Side-chain preferences of a nanobody modelled against FlgN

A phenylalanine on a helix of FlgN, a flagellar biosynthesis protein from Pontibacillus, lay at the centre of the site, touched by the starting nanobody's framework and all three CDR loops. The structures and outcomes described here were predicted by computation, and none was tested in the laboratory.

Target sequence: MSVQPILEVMKKHYALHESLLNLSRKKTEALKPDDIDTLQALLVEERKHIQGINGIENKRGQLVEEWFRIYSPQTSEKTISNMLSVLPEDSEKFELAGLFESFVTVLAQLKEQEQLNTELTKQSLQFVDLTLNMIQPQAKDMNYGNPKGQQAKSESNRSMFDSKA

Starting nanobody: QVQLQESGGGLVQAGGSLRLSCAAAGRTSSIFAIGWFRQAPGKEREFVGTMLRISGTTYYADSVKGRFIISRDNAKNTVYLQMNSLKPEDTAVYYCAAYGPSGTTGVLEKYWGQGTQVTVSS

The predicted pose of the binder on its target:
């Protein structure tokens, strides 16, 4: 099996992550003015992208494992990086190496953008809490509104939104 | 979207050296890699070597390893192919190629220059 099927899957993989990075940047802009309607729409699109990425990752993994089984069965860790190290120097390696390097860069940019989004979300939640305390002081006294035992829950929920990184 | 222009080809004696240049214009910041290919008369175009844009990592065909060196000048958007210890077998039209986005979302393409002739006499 040539690397061409793997290259085609990697093109789709790259395209989905590049689109996800664009969505992440749009989330940043929606978080600044607390535009909840736009943010909700972006989160729906984000989930669709993540589902597509999971399917593509599964297909890529199967193709890469099959490639190693046939052409380099001694290699224990079956990764694109290790594939690049054993591929003959040719046009397909030229394309795959360039695409993989750019893909890793998009992943780093996405991680950085999502860290910013997480910080903006924390600031927005702090603002909501301060607003509730000024408008309804007695809400502070409710046990459910008691944030001591539930603060970790709020941050844990945010971490679940970013768990796939 | 990306335009490539090779220069520096010519006639050289076996054992000699020659440096090819590939000037890139257009949307060069989106290119993943720039590489060199060659086509001898009656043969298919073959890979010579490449440099990745971000890391600068280079890969070479076995036939040129140790003799050819790819370098770049980012200020001039130019990639070079230094060809040393040239052999008559290196006689070919040399093409610069770039790989990256086409300008259409999700579409990747290779871009080619016009080629420059290298002739190595015995």
């Amino acid at each position: 099996m040539s690397v061409q099927p793997i290259l085609e899957v990697m093109k789709k993989h790259y395209a989905l992550h590049e689109s996800l990075l664009n969505l992440s940047r749009k989330k940043t802009e929606a978080l600044k003015p607390d535009d909840i309607d736009t943010l909700q729409a972006l989160l729906v699109e984000e989930r669709k992208h993540i589902q597509g990425i999971n399917g593509i990752e599964n297909k890529r993994g199967q193709l890469v494992e099959e490639w190693f089984r046939i052409y380099s069965p001694q290699t224990s860790e079956k990764t694109i990086s290790n594939m690049l190290s054993v591929l003959p120097e040719d046009s397909e390696k030229f394309e795959l190496a360039g695409l993989f390097e750019s893909f890793v860069t998009v992943l780093a940019q996405l991680k950085e953008q999502e860290q910013l989004n997480t910080e903006l979300t924390k600031q927005s939640l702090q603002f909501v809490d301060l607003t509730l305390n000024m408008i309804q002081p007695q809400a502070k006294d409710m046990n459910y509104g008691n944030p001591k035992g539930q603060q970790a829950k709020s941050e844990s929920n945010r971490s679940m939104f970013d768990s796939k990184a | 979207q990306v335009q490539l222009q090779e220069s520096g080809g010519g006639l050289v004696q076996a054992g000699g050296s020659l440096r090819l240049s590939c000037a890139a214009a257009g949307r060069t910041s989106s290119i993943f890699a720039i590489g060199w290919f060659r086509q001898a008369p009656g043969k298919e175009r073959e890979f010579v070597g490449t440099m990745l844009r971000i890391s600068g990592t280079t890969y070479y065909a076995d036939s040129v390893k140790g003799r050819f060196i790819i370098s770049r000048d980012n200020a001039k958007n130019t990639v070079y192919l230094q060809m040393n210890s040239l052999k008559p077998e290196d006689t070919a039209v040399y093409y610069c190629a770039a790989y990256g986005p086409s300008g259409t979302t999700g579409v990747l393409e290779k871009y080619w220059g016009q080629g420059t002739q290298v002739t190595v006499s015995s």

Numbering is sequential along each chain, not an antibody scheme. Residues of FlgN are marked as such, as with the central phenylalanine, target F94; all others are the nanobody's. Each mutant was made from and compared with the reference, the best design up to that point.

The first mutation, A33->N, replaced a CDR1 alanine resting against target F94. The mutant came out far behind in the prediction. It could not be placed reliably on FlgN, perhaps because these surroundings did not accommodate a larger, polar side chain.

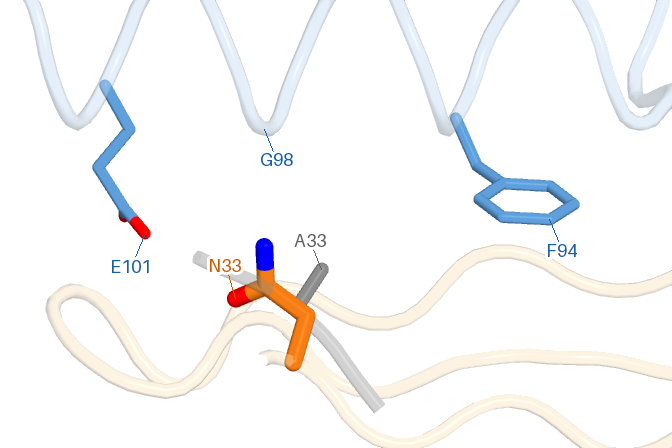
A33->N near target F94, G98 and E101, with the old side chain gray, the new one orange and target residues blue. The close-ups each come from a single predicted structure, whose polar contacts are dashed; only those that persist from model to model count as bonds in the text.

I54->R/Y99->E altered a CDR2 isoleucine touching target E101 and T105, with a backbone hydrogen bond to the former, and a CDR3 tyrosine against target F94 and E95. The pair fell far behind. No dependable complex emerged, and either new charge might have disrupted packing.

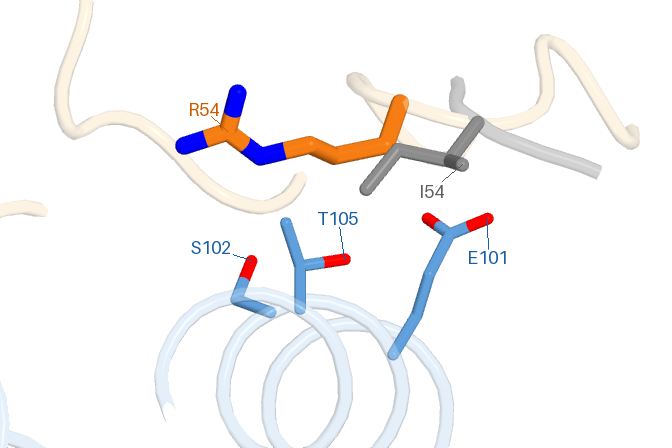
I54->R beside target E101, S102 and T105.

F32->T removed a CDR1 ring that contacted target Y14, G98, L99 and S102. This mutant came out ahead in the prediction and became the reference. T32 hydrogen-bonded to target S102 and the backbone of target G98, and touched target E101. Elsewhere, Y99 gained target G98 and L99 and nanobody T105 reached target E18, although S55, Y59 and L108 lost contacts. A small hydroxyl-bearing residue probably let the loops settle closer to the helix.

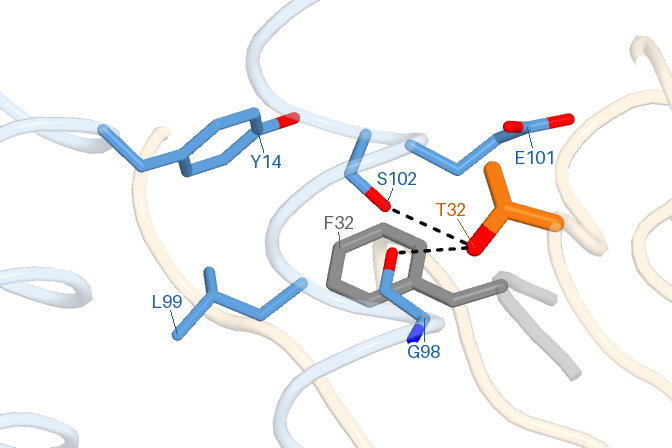
F32->T among target Y14, G98, L99, E101 and S102.

In I34->Q/Y99->F, the original isoleucine only grazed target F94, whereas the tyrosine covered target F94, E95, G98 and L99. The prediction put this mutant far behind, with no trustworthy placement. Loss of the tyrosine hydroxyl was a plausible cause, though it was not isolated.

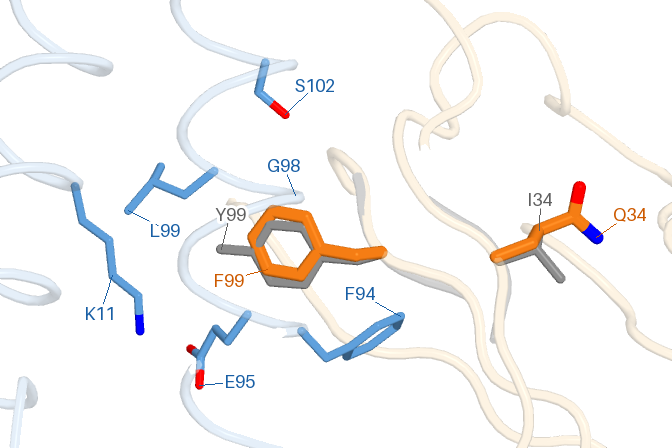
Y99->F and I34->Q with target F94, E95, G98 and L99.

Y59->Q exchanged a CDR2 ring lying against target E89 and K93. It finished far behind. Glutamine still touched the glutamate and hydrogen-bonded to the lysine, suggesting that a polar bond was a poor substitute for a broad aromatic surface.

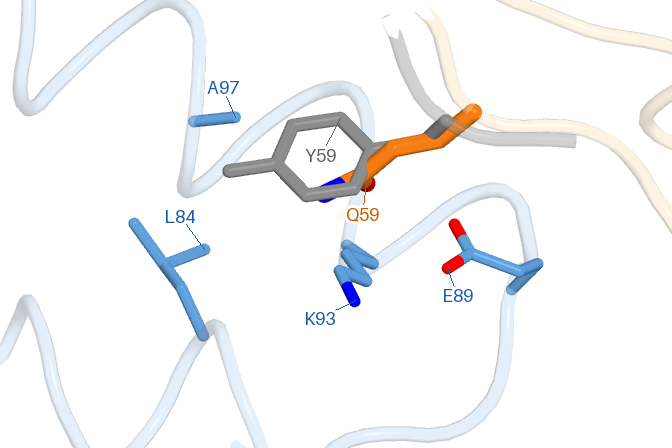
Y59->Q near target L84, E89 and K93.

S55->G/A97->G trimmed a CDR2 serine whose backbone bonded to target E101 and a CDR3 alanine against target F94. The mutant came out behind. G55 kept no stable contact and G97 scarcely reached the ring, so lost packing and added flexibility may both have contributed.

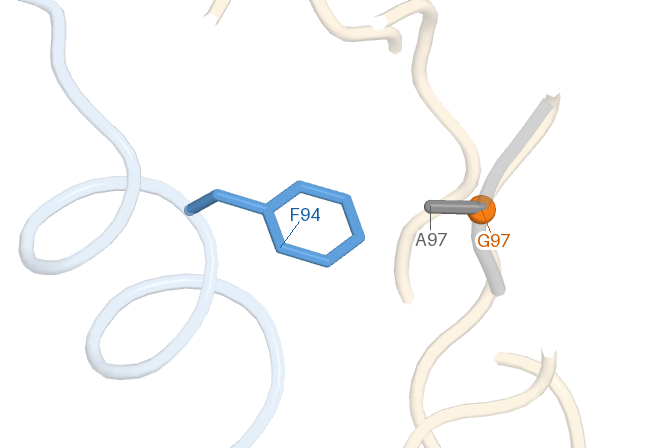
Nanobody A97->G beside target F94.

I34->Q/L52->P changed the isoleucine at the fringe of target F94 and a CDR2 leucine contacting target A97 and E101. This combination came out ahead, and both mutations were carried forward. Q34 remained peripheral, while P52 touched target E101, which gained hydrogen bonds from the R53 backbone and S55 side chain. L108 also reached target S102. Proline may have shaped the loop around the glutamate, but neither mutation could be credited separately.

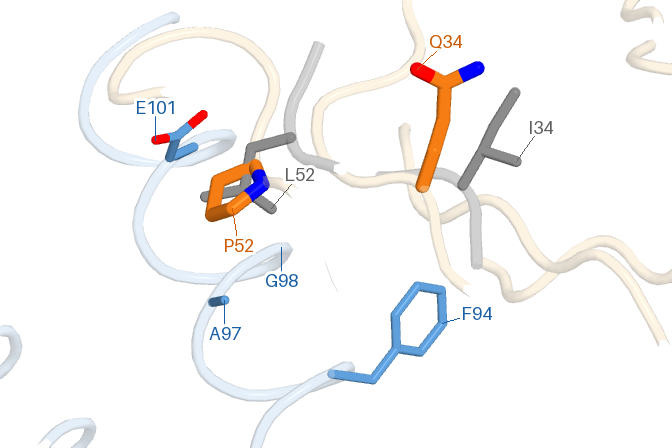
L52->P and I34->Q with target F94, A97, G98 and E101.

P52->R/A97->Y enlarged the proline against target E101 and the alanine against target F94. The result trailed far behind the reference. Its position on FlgN was unresolved, possibly because one or both bulky side chains crowded the interface.

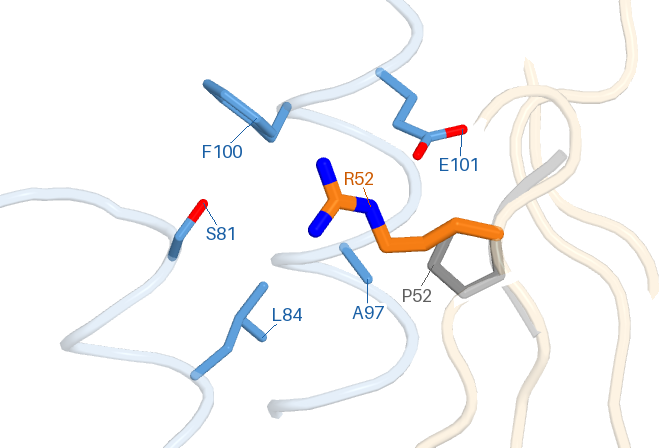
P52->R, overlaid on the earlier design's pose, near target A97, F100 and E101.

G100->P replaced a CDR3 glycine that only brushed target S102. It came out far behind in the prediction, without a credible complex. So marginal a contact did not explain this; proline may have forbidden a necessary backbone conformation.

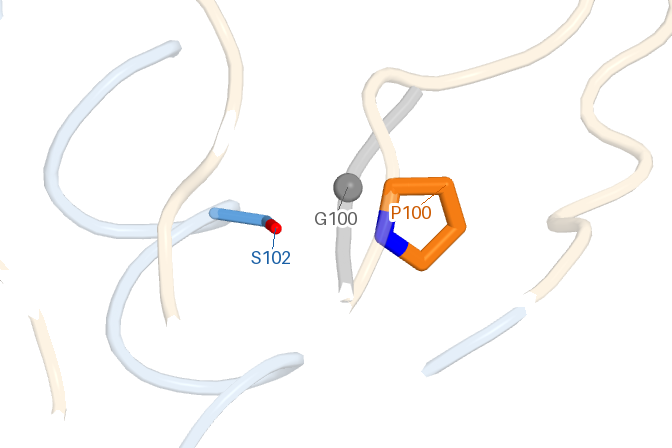
G100->P beside target S102.

Y99->N/T105->M substituted the tyrosine spanning target F94, E95, G98 and L99 and a CDR3 threonine against target E18. This mutant landed far behind and had no settled orientation. Asparagine probably could not cover the ring's footprint, although methionine may have shared the blame.

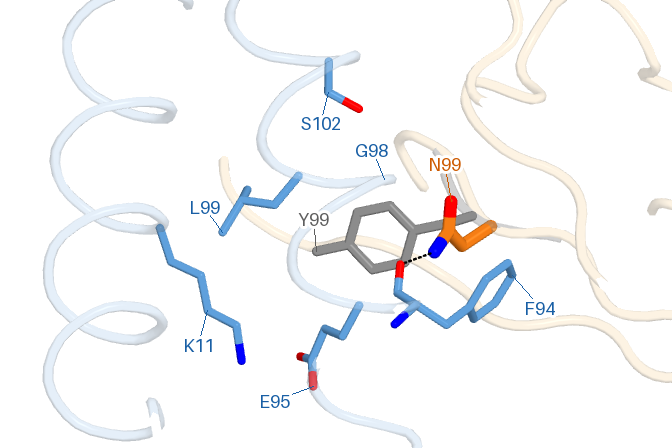
Y99->N facing target F94, E95, G98 and L99.

T32->L replaced the threonine hydrogen-bonded to target G98 and S102. The prediction left it far behind, with its placement uncertain. Like the original phenylalanine, leucine was larger and lacked a hydroxyl, supporting a preference for a small polar residue here.

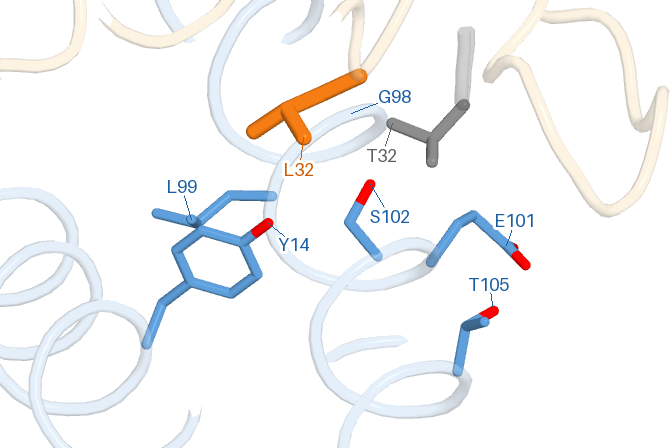
T32->L among target G98, L99, E101 and S102.

Y59->L/K110->R changed the tyrosine, by then resting on target L84, and a CDR3 lysine salt-bridged to target E95. Together they came out far behind. L59 retained the contact, but R110 lay against target F94 and formed no salt bridge. Positive charge alone apparently did not preserve the pairing, and removing the ring at 59 may also have hurt.

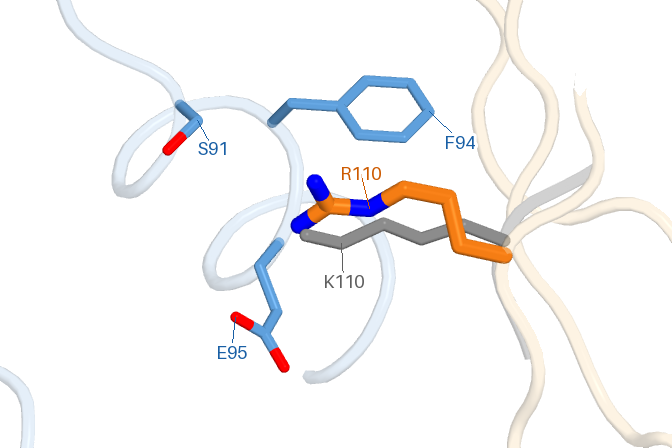
K110->R near target S91, F94 and E95.

A97->T/G106->L altered the alanine against target F94 and a CDR3 glycine whose backbone bonded to target E18. The mutant ended far behind, and no reliable arrangement was found. One or both positions presumably had little room to spare.

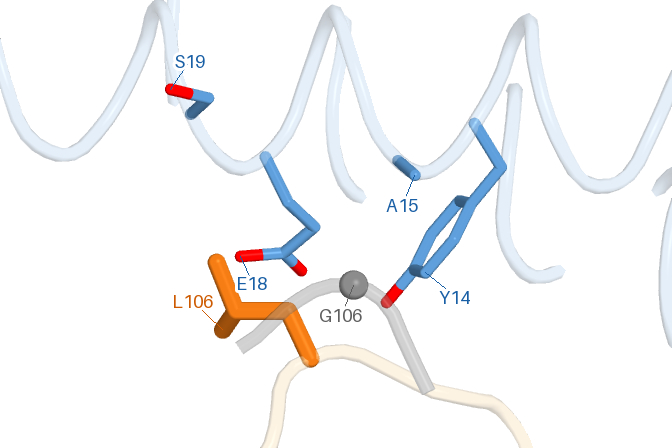
G106->L near target Y14, A15, E18 and S19.

R53->Y/G106->A involved residues whose backbones bonded to target E101 and E18, respectively. It came out behind in the prediction. Y53 hardly reached its glutamate, A106 leaned on target A15 and E18 without the hydrogen bond, and nanobody T105 lost target E18. The added packing seemingly failed to repay the lost bonds.

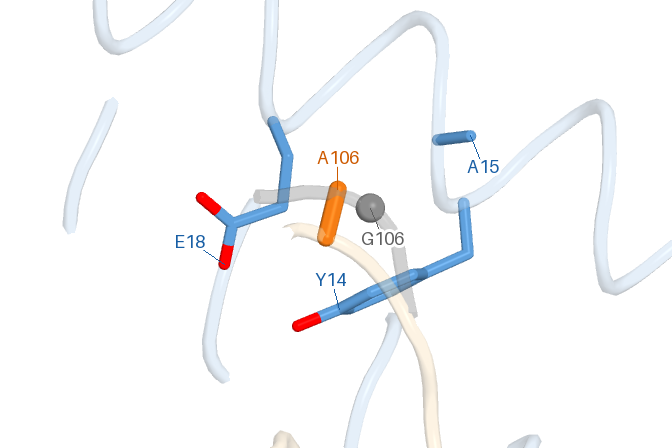
G106->A beside target Y14, A15 and E18.

A33->N/Y59->F changed the alanine against target F94 and the tyrosine against target L84. The pair came out ahead and became the reference. N33 hydrogen-bonded to the backbone of target F94 and touched both it and target G98. F59 lay against target K93, while T50 lost contact with target F94. Since A33->N alone had fared badly in the starting design, its value probably depended on the intervening mutations or on F59.

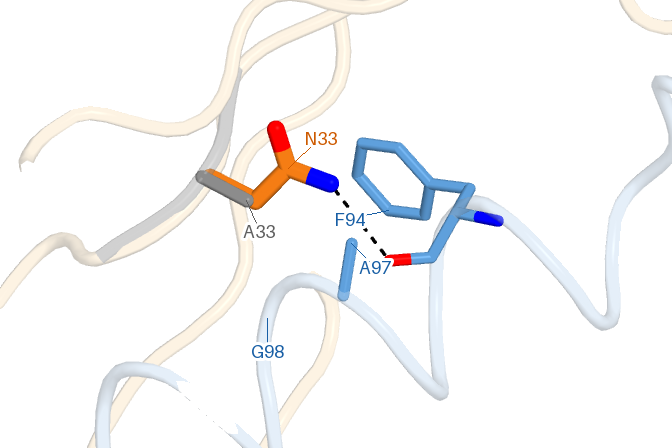
A33->N with target F94, A97 and G98.

Y99->K/L108->V replaced the tyrosine over target F94, E95, G98 and L99 and a CDR3 leucine contacting target Y14, L99 and S102. In the prediction it fell far behind. No convincing complex formed, plausibly because both mutations reduced the packing surface of CDR3.

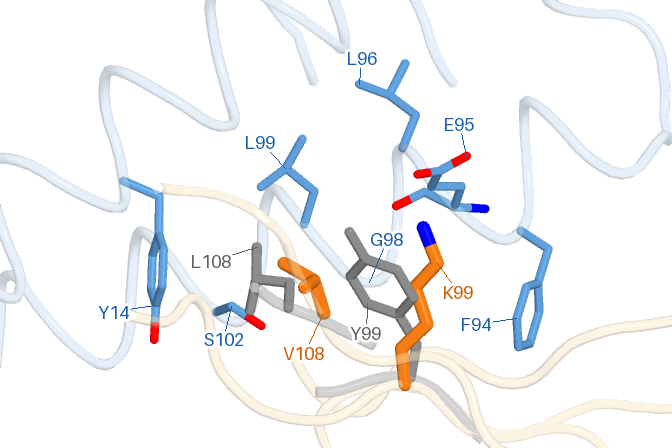
Y99->K and L108->V, overlaid on the earlier design's pose, near target Y14, F94, E95 and L99.

The best design overall carried F32->T/A33->N/I34->Q/L52->P/Y59->F. It came out far ahead of the start in the prediction, with a confidently modelled interface.

Final nanobody: QVQLQESGGGLVQAGGSLRLSCAAAGRTSSITNQGWFRQAPGKEREFVGTMPRISGTTFYADSVKGRFIISRDNAKNTVYLQMNSLKPEDTAVYYCAAYGPSGTTGVLEKYWGQGTQVTVSS

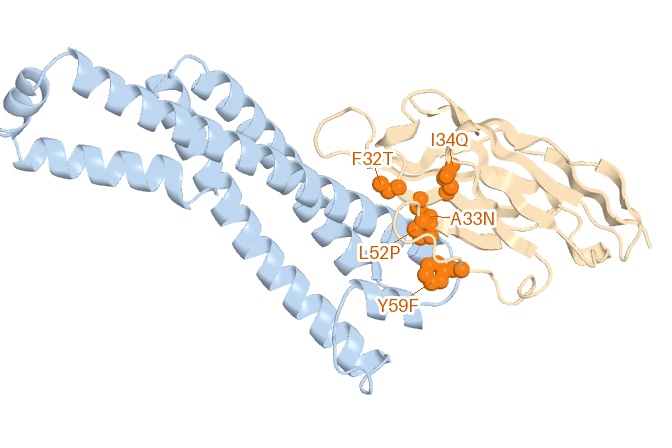
The whole final complex, with the target pale blue, the nanobody pale orange and side chains that differ from the start as orange spheres.

The predictions favored a binder that surrounded target F94 with F37, F47, Y99 and a small alanine at 97. Polar contacts complemented this core: threonine at 32 bonded to target G98 and S102, asparagine at 33 suited the later background, and residues 53 to 55, following a proline, held target E101. The preferred design also kept an aromatic ring at 59, leucine at 108, lysine at 110 opposite target E95, and T105 and G106 against target E18, with the threonine also bonding to target N22.

The predictions disfavored bulky hydrophobic residues at 32, glutamine at 59 and proline at 100. Every mutant that replaced Y99, nanobody A97 or G106 also came out behind, although each carried a second mutation, which left those individual preferences less certain.